Biochemist: How does a binder cover greasy patches that lie among charged side chains? That is the problem posed by this site on an archaeal VapC family toxin, from a type II toxin-antitoxin system.

The target is: MSCWVRSAFLRSLSLRGCSGMSRVNFVLDTSVFIEHIVENAPFRSKAEELLRRGMRRETSVFVIPQVLSETLYVSSRIYRFAGVEEFNEKALEYVMWIAESFNVYDPVSLYVNAGELRKRLGIALTDCYVIASAEALGAKAVFARPEKEMLRVMGSVRDVVLFLAET

The starting minibinder, of 80 residues, is: RRRRARRRRRRFARRVVSFLENGGDDDEYDDLYFDFISYIVNDDDFEDLLIALKSSSSSSSSALFIALMLFFFGDLLRRR

Structural biologist: All structures and binding effects here are computed predictions, not laboratory measurements. Each variant mutates the template, meaning the best binder so far.

Biochemist: Binder Phe34 rests against target Glu35, Phe43, Ala144 and Arg145, while binder Phe65 and Phe73 meet the patch around target Phe81. Is the F34I, F65I, F73M variant predicted to bind better?

Structural biologist: No, far worse. Ile34 keeps only target Arg145, Ile65 loses contact, and Met73 just grazes the surface. Losing the broad aromatic faces probably costs packing.

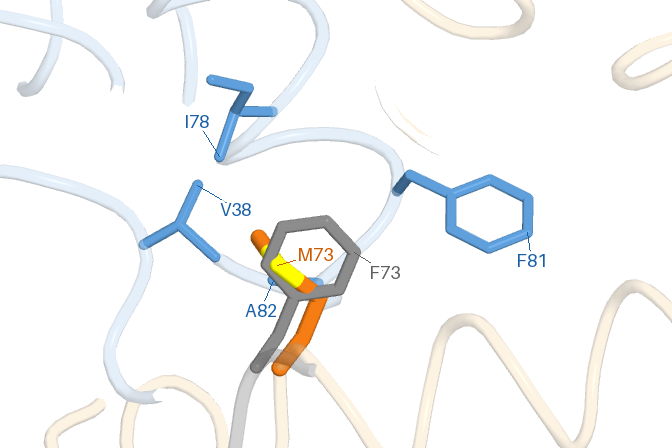
F73M is shown with target Val38, Ile78, Phe81 and Ala82, with the old side chain gray, the new one orange and the target blue. The close-ups each come from a single predicted structure, whose polar contacts are dashed; the text counts only contacts that most of the models share.

Biochemist: Binder Leu50 and Leu53 both touch target Phe81. Tell me what L50M with L53S does to affinity.

Structural biologist: It raises predicted affinity, making this the template. Ser53 lets go, but Met50 reaches target Arg80 as well as Phe81, perhaps through its longer, flexible chain.

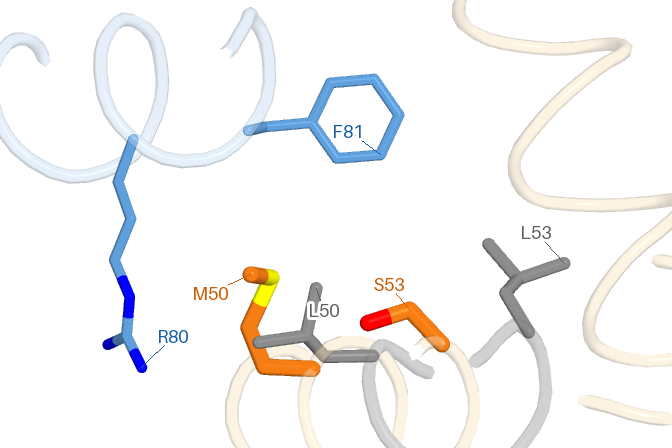
L50M and L53S appear beside target Arg80 and Phe81.

Biochemist: Binder Asp31 and Arg79 form salt bridges with target Arg145 and Glu39 respectively, and binder Ile40 contacts target Arg77 and Phe81. What follows from D31Y, I40Y and R79Y?

Structural biologist: Predicted binding becomes far weaker. The binder cannot be placed reliably, so lost charge pairs and crowding are only possible explanations.

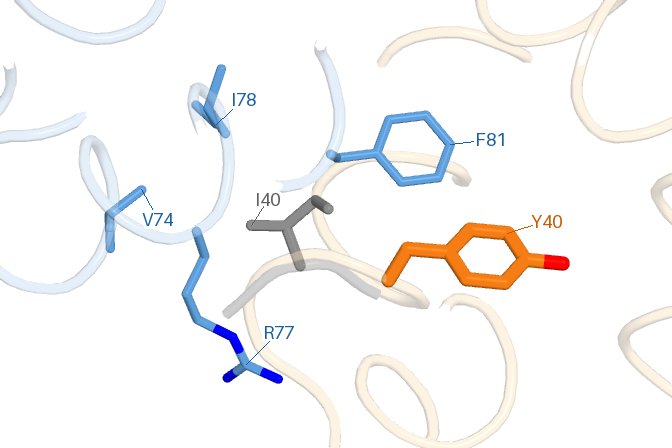
I40Y is shown with target Val74, Arg77, Ile78 and Phe81.

Biochemist: Binder Met69 lies against target Phe81 and Ala82; binder Leu76 skims target Glu39 and Ala82. Is M69R with L76F better?

Structural biologist: No, predicted comparable, so the template stays. Arg69 hydrogen-bonds to the backbone of target Phe81, while Phe76 finds no lasting partner.

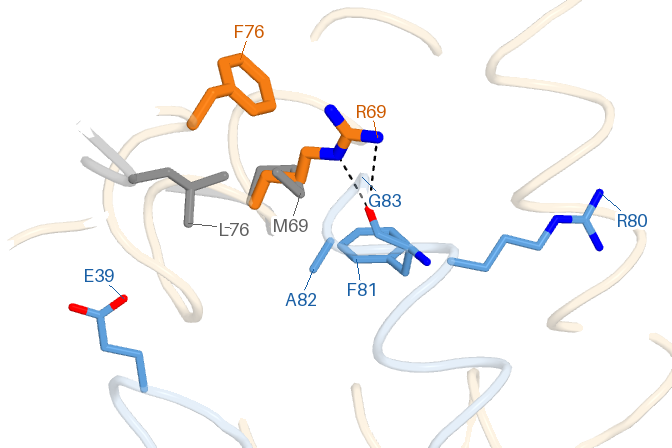
M69R and L76F appear near target Glu39, Phe81 and Ala82.

Biochemist: Binder Phe73 covers target Val38, Ile78, Phe81 and Ala82, whereas binder Asp75 and Leu77 hold nothing consistently. What do F73D, D75I and L77G do to affinity?

Structural biologist: They raise it in the prediction, and all are carried forward. Asp73 leaves the interface, but binder Phe72 and Leu76 take up target Phe81, and the backbones of binder Gly74 and Ile75 hydrogen-bond to target Asn40. The segment seems to settle into a better fit.

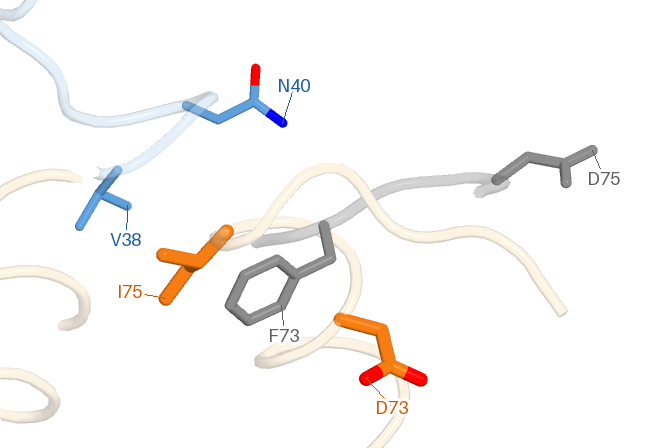
F73D and D75I are shown near target Val38 and Asn40, with the old binder overlaid on the new pose.

Biochemist: Binder Tyr33 hydrogen-bonds to target Glu35, Met50 touches target Arg80 and Phe81, and Ile75 makes that backbone bond. How do Y33W, M50V and I75R affect binding?

Structural biologist: Modelled binding becomes much weaker. Trp33 keeps its bond, but Val50 loses target Phe81, and binder positions 74 and 75 release target Asn40. Those losses may explain it.

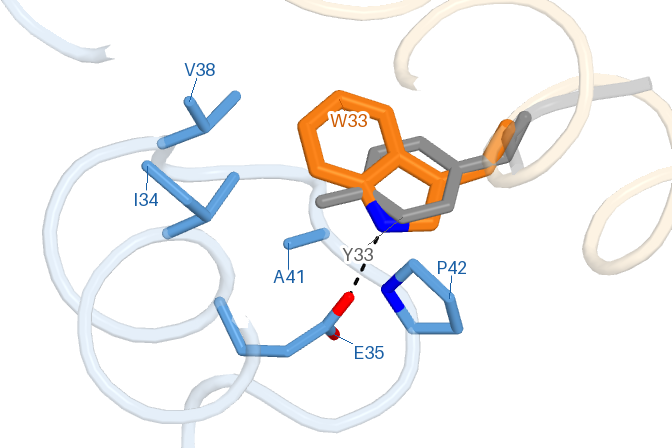
Y33W appears with target Ile34, Glu35, Val38, Ala41 and Pro42.

Biochemist: Binder Asp43 pairs with target Arg77, Met50 lies on target Arg80 and Phe81, and binder Arg78 bonds to target Ala82's backbone. Is the D43E, M50E, R78W variant better?

Structural biologist: No, predicted far worse. Both glutamates make only glancing contact, although Trp78 reaches target Tyr79, Ala82 and Lys90. Opposite charge apparently needs suitable geometry too.

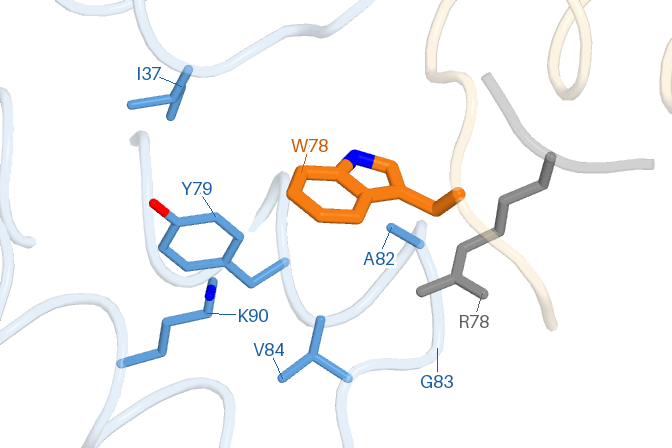
R78W is shown with target Tyr79, Ala82 and Lys90.

Biochemist: Binder Tyr29 bonds to target Asn40's backbone, Ile37 touches target Ile34, and Leu76 meets target Phe81 and Ala82. What do Y29S, I37V and L76K do to affinity?

Structural biologist: They lower predicted affinity sharply, and the binder shifts. Val37 keeps its contact, Ser29 loses its bond, and Lys76 trades target Phe81 for Gly83. Two separate anchors may have loosened.

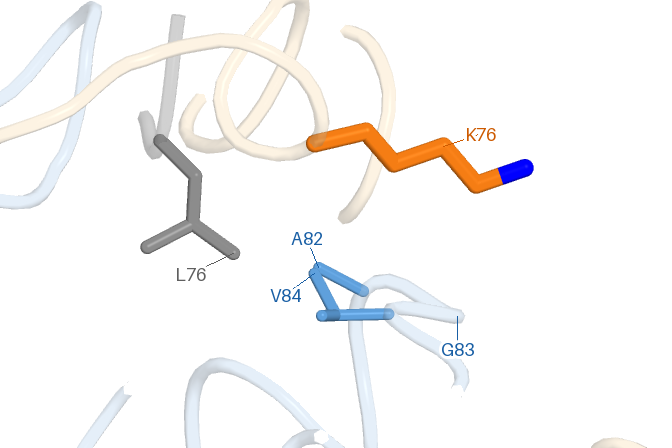
L76K appears near target Ala82, Gly83 and Val84, with the old binder overlaid on the new pose.

Biochemist: Binder Asp30 touches target Pro42, Asn42 brushes target Arg77, and Ile75 bonds to target Asn40. What consequence do D30N, N42Y and I75M have?

Structural biologist: Computed binding becomes far weaker. The first two keep their contacts, but Met75 moves onto target Ile78 and Tyr79. The bonds to target Asn40 pass to other binder residues, possibly a poorer arrangement.

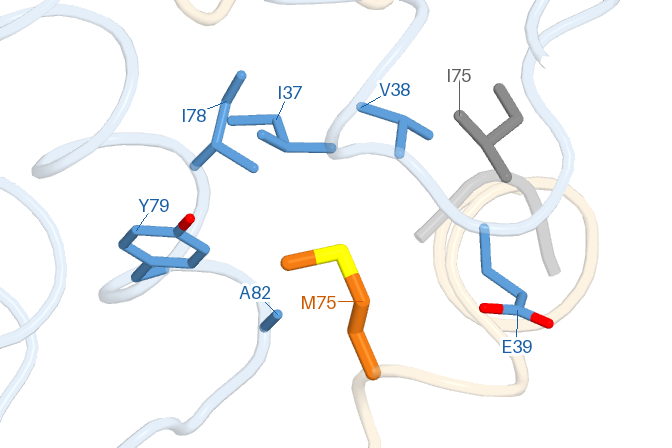
I75M appears near target Ile78 and Tyr79, with the old binder overlaid on the new pose.

Biochemist: Binder Phe34 sits among target Glu35, Phe43 and Arg145, Leu49 touches target Phe81, and Gly77 skims target Glu39 and Asn40. Is the F34Y, L49A, G77A variant better?

Structural biologist: No, predicted worse. Tyr34 adds a hydrogen bond to target Glu35, but Ala49 loses contact and binder Arg78 releases target Ala82. The losses may outweigh the gain.

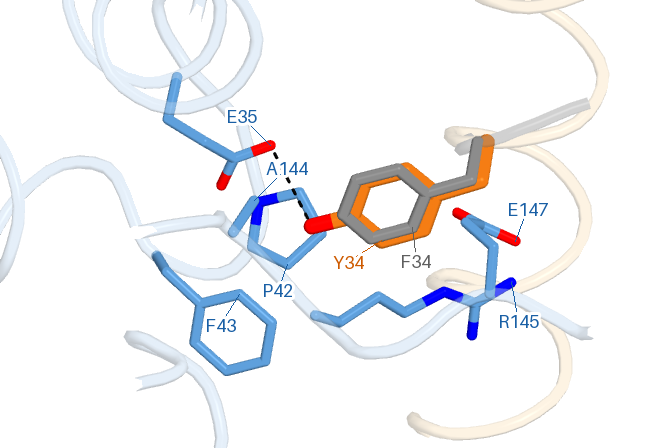
F34Y is shown with target Glu35, Pro42, Phe43 and Arg145.

Biochemist: Binder Tyr33, Phe72 and Ile75 engage target Glu35, Phe81 and Asn40 respectively. Tell me what Y33I, F72N and I75M do to affinity.

Structural biologist: They greatly lower predicted affinity. No dependable arrangement emerges, so blaming the two missing rings is conjecture.

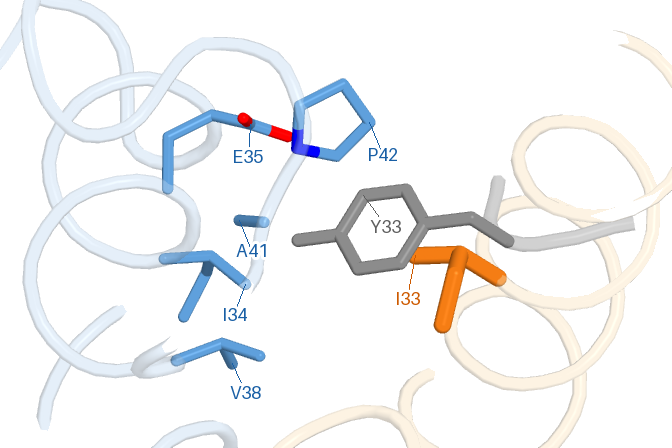
Y33I appears with target Glu35, Val38, Ala41 and Pro42.

Biochemist: Binder Asn42 grazes target Arg77, and Leu76 rests on target Phe81 and Ala82. What follows from N42D with L76F?

Structural biologist: Binding is expected to weaken. Asp42 still only grazes, while Phe76 adds target Val38 and Ile78. Binder Phe34 loses target Pro42, but the contacts offer no clear explanation.

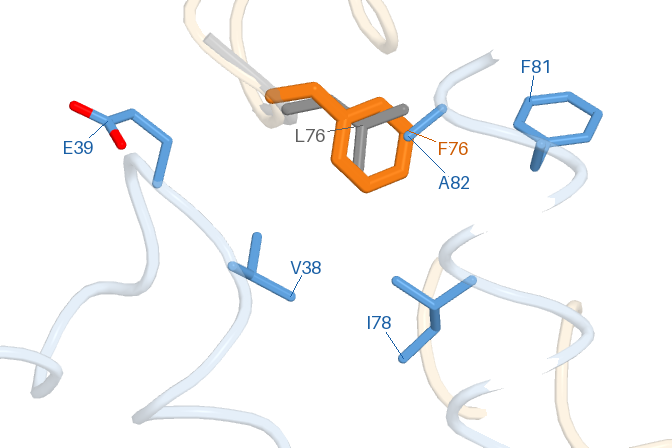
L76F is shown with target Val38, Ile78, Phe81 and Ala82.

Biochemist: Binder Phe46 lies against target Arg77 and Arg80, and Met50 against target Arg80 and Phe81. Is F46Y with M50L better?

Structural biologist: No, predicted comparable, and neither is kept. Tyr46 retains target Arg77 and Leu50 retains target Arg80, suggesting that similar side chains suffice here.

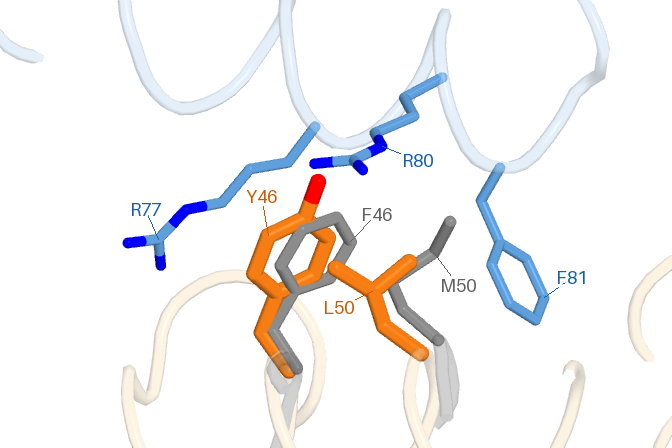
F46Y and M50L appear beside target Arg77, Arg80 and Phe81.

Biochemist: Binder Phe34 adjoins target Glu35 and Phe43, Phe72 touches target Phe81, and Arg78 holds target Ala82. What do F34Y, F72Q and R78E do to affinity?

Structural biologist: They lower modelled affinity steeply. Tyr34 and Gln72 gain hydrogen bonds, but Glu78 disengages and binder Gly74 releases target Asn40. New polar contacts may not repay the cost of shedding water.

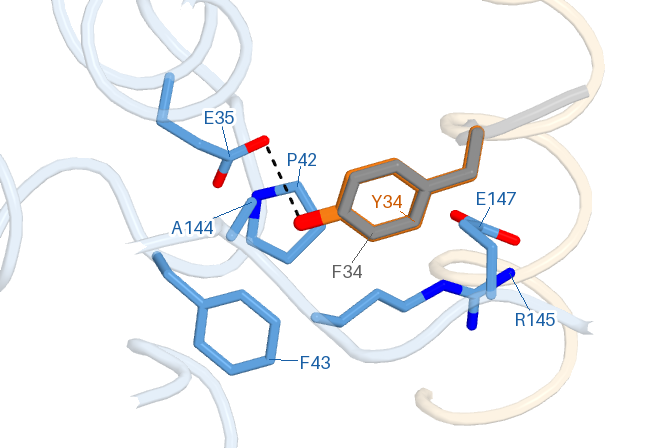
F34Y appears among target Glu35, Phe43, Ala144 and Arg145.

Biochemist: Binder Asn42, Asp43 and Phe46 meet target Arg77 by a light touch, a salt bridge and packing, respectively. How do N42R, D43L and F46I affect binding?

Structural biologist: Predicted binding becomes far weaker, with no trustworthy placement. Removing an acid and adding a positive charge beside an arginine plausibly turns attraction into repulsion.

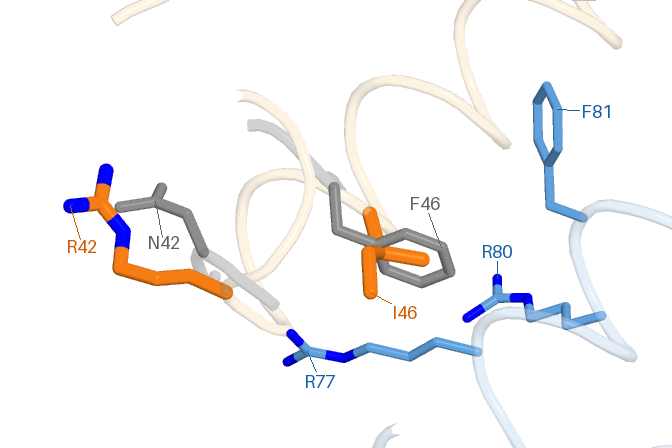
F46I and N42R appear near target Arg77, Arg80 and Phe81, with the variant overlaid on the template's pose.

Biochemist: Binder Val41 touches target Val74, Ser53 brushes target Phe81, and Arg78 bonds to target Ala82. Is the V41F, S53N, R78S variant better?

Structural biologist: No, predicted comparable, so the template stands. Phe41 adds target Ile34 and Glu70, while Ser78 loses the bond. These effects may cancel.

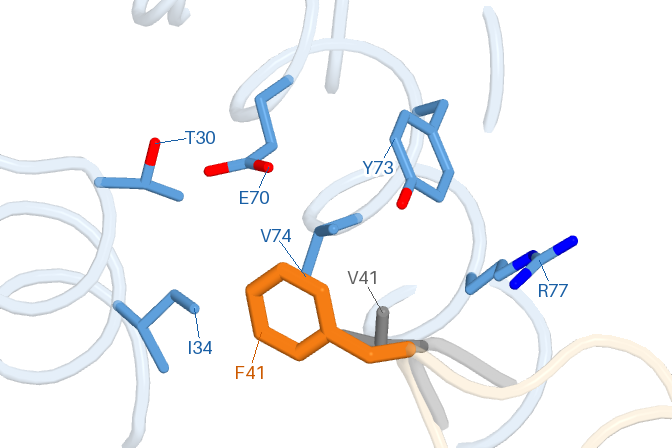
V41F is shown with target Ile34, Glu70, Val74 and Arg77.

Biochemist: Binder Val41 contacts target Val74 and Arg77, Ser55 has no regular partner, and Met69 touches target Phe81. What do V41A, S55R and M69R do to affinity?

Structural biologist: They raise predicted affinity, giving a new template. Ala41 keeps a backbone bond to target Arg77, and Arg55 stays free. Arg69 bonds to target Phe81's backbone, and binder Phe72 spreads onto target Ile78 and Ala82. Both may help, but M69R brought no gain alongside L76F, so it cannot take sole credit.

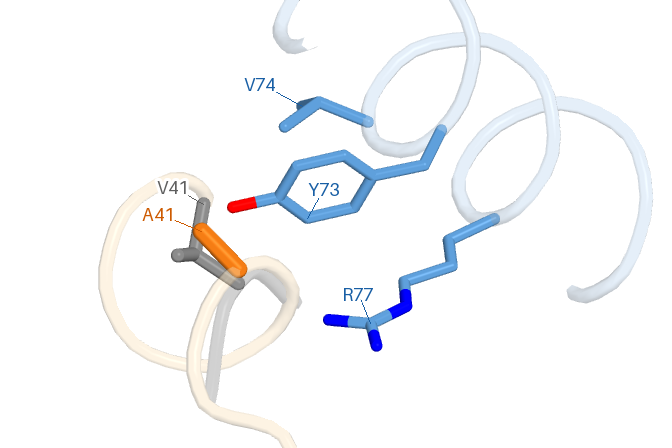
V41A appears beside target Tyr73, Val74 and Arg77.

Biochemist: Which design is best overall?

Structural biologist: That one, predicted to bind far better than the start. It carries V41A, L50M, L53S, S55R, M69R, F73D, D75I and L77G: RRRRARRRRRRFARRVVSFLENGGDDDEYDDLYFDFISYIANDDDFEDLMIASKRSSSSSSSALFIALRLFFDGILGRRR

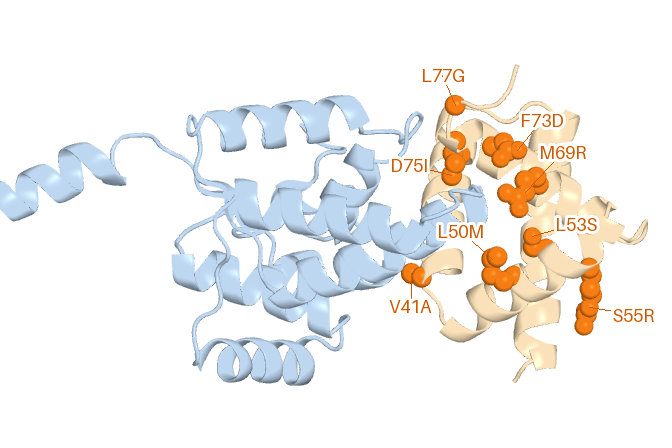
The whole final complex shows the target in pale blue, the binder in pale orange and side chains changed from the start as orange spheres.

Biochemist: So what does this target want from a binder?

Structural biologist: The mutations came in groups, so individual preferences are inferences. The predictions favor binder Tyr33 and Phe34 as aromatic cover around target Glu35 and Pro42, with binder Asp31 and Asp43 pairing with target Arg145 and Arg77. Binder Ile40 and an aromatic at 46 also flank that Arg77.

They favor surrounding target Phe81 with hydrophobic side chains, such as binder Leu49 and Phe72, while binder Arg69 and Arg78 bond to the nearby target backbone. Target Asn40 is best held by binder Tyr29 and the backbones of Gly74 and Ile75. Binder position 41 tolerates small or large nonpolar residues.

They disfavor variants that strip the rings from binder positions 33, 34 or 72, disturb those salt bridges, or replace Ile75, even when new contacts appear elsewhere.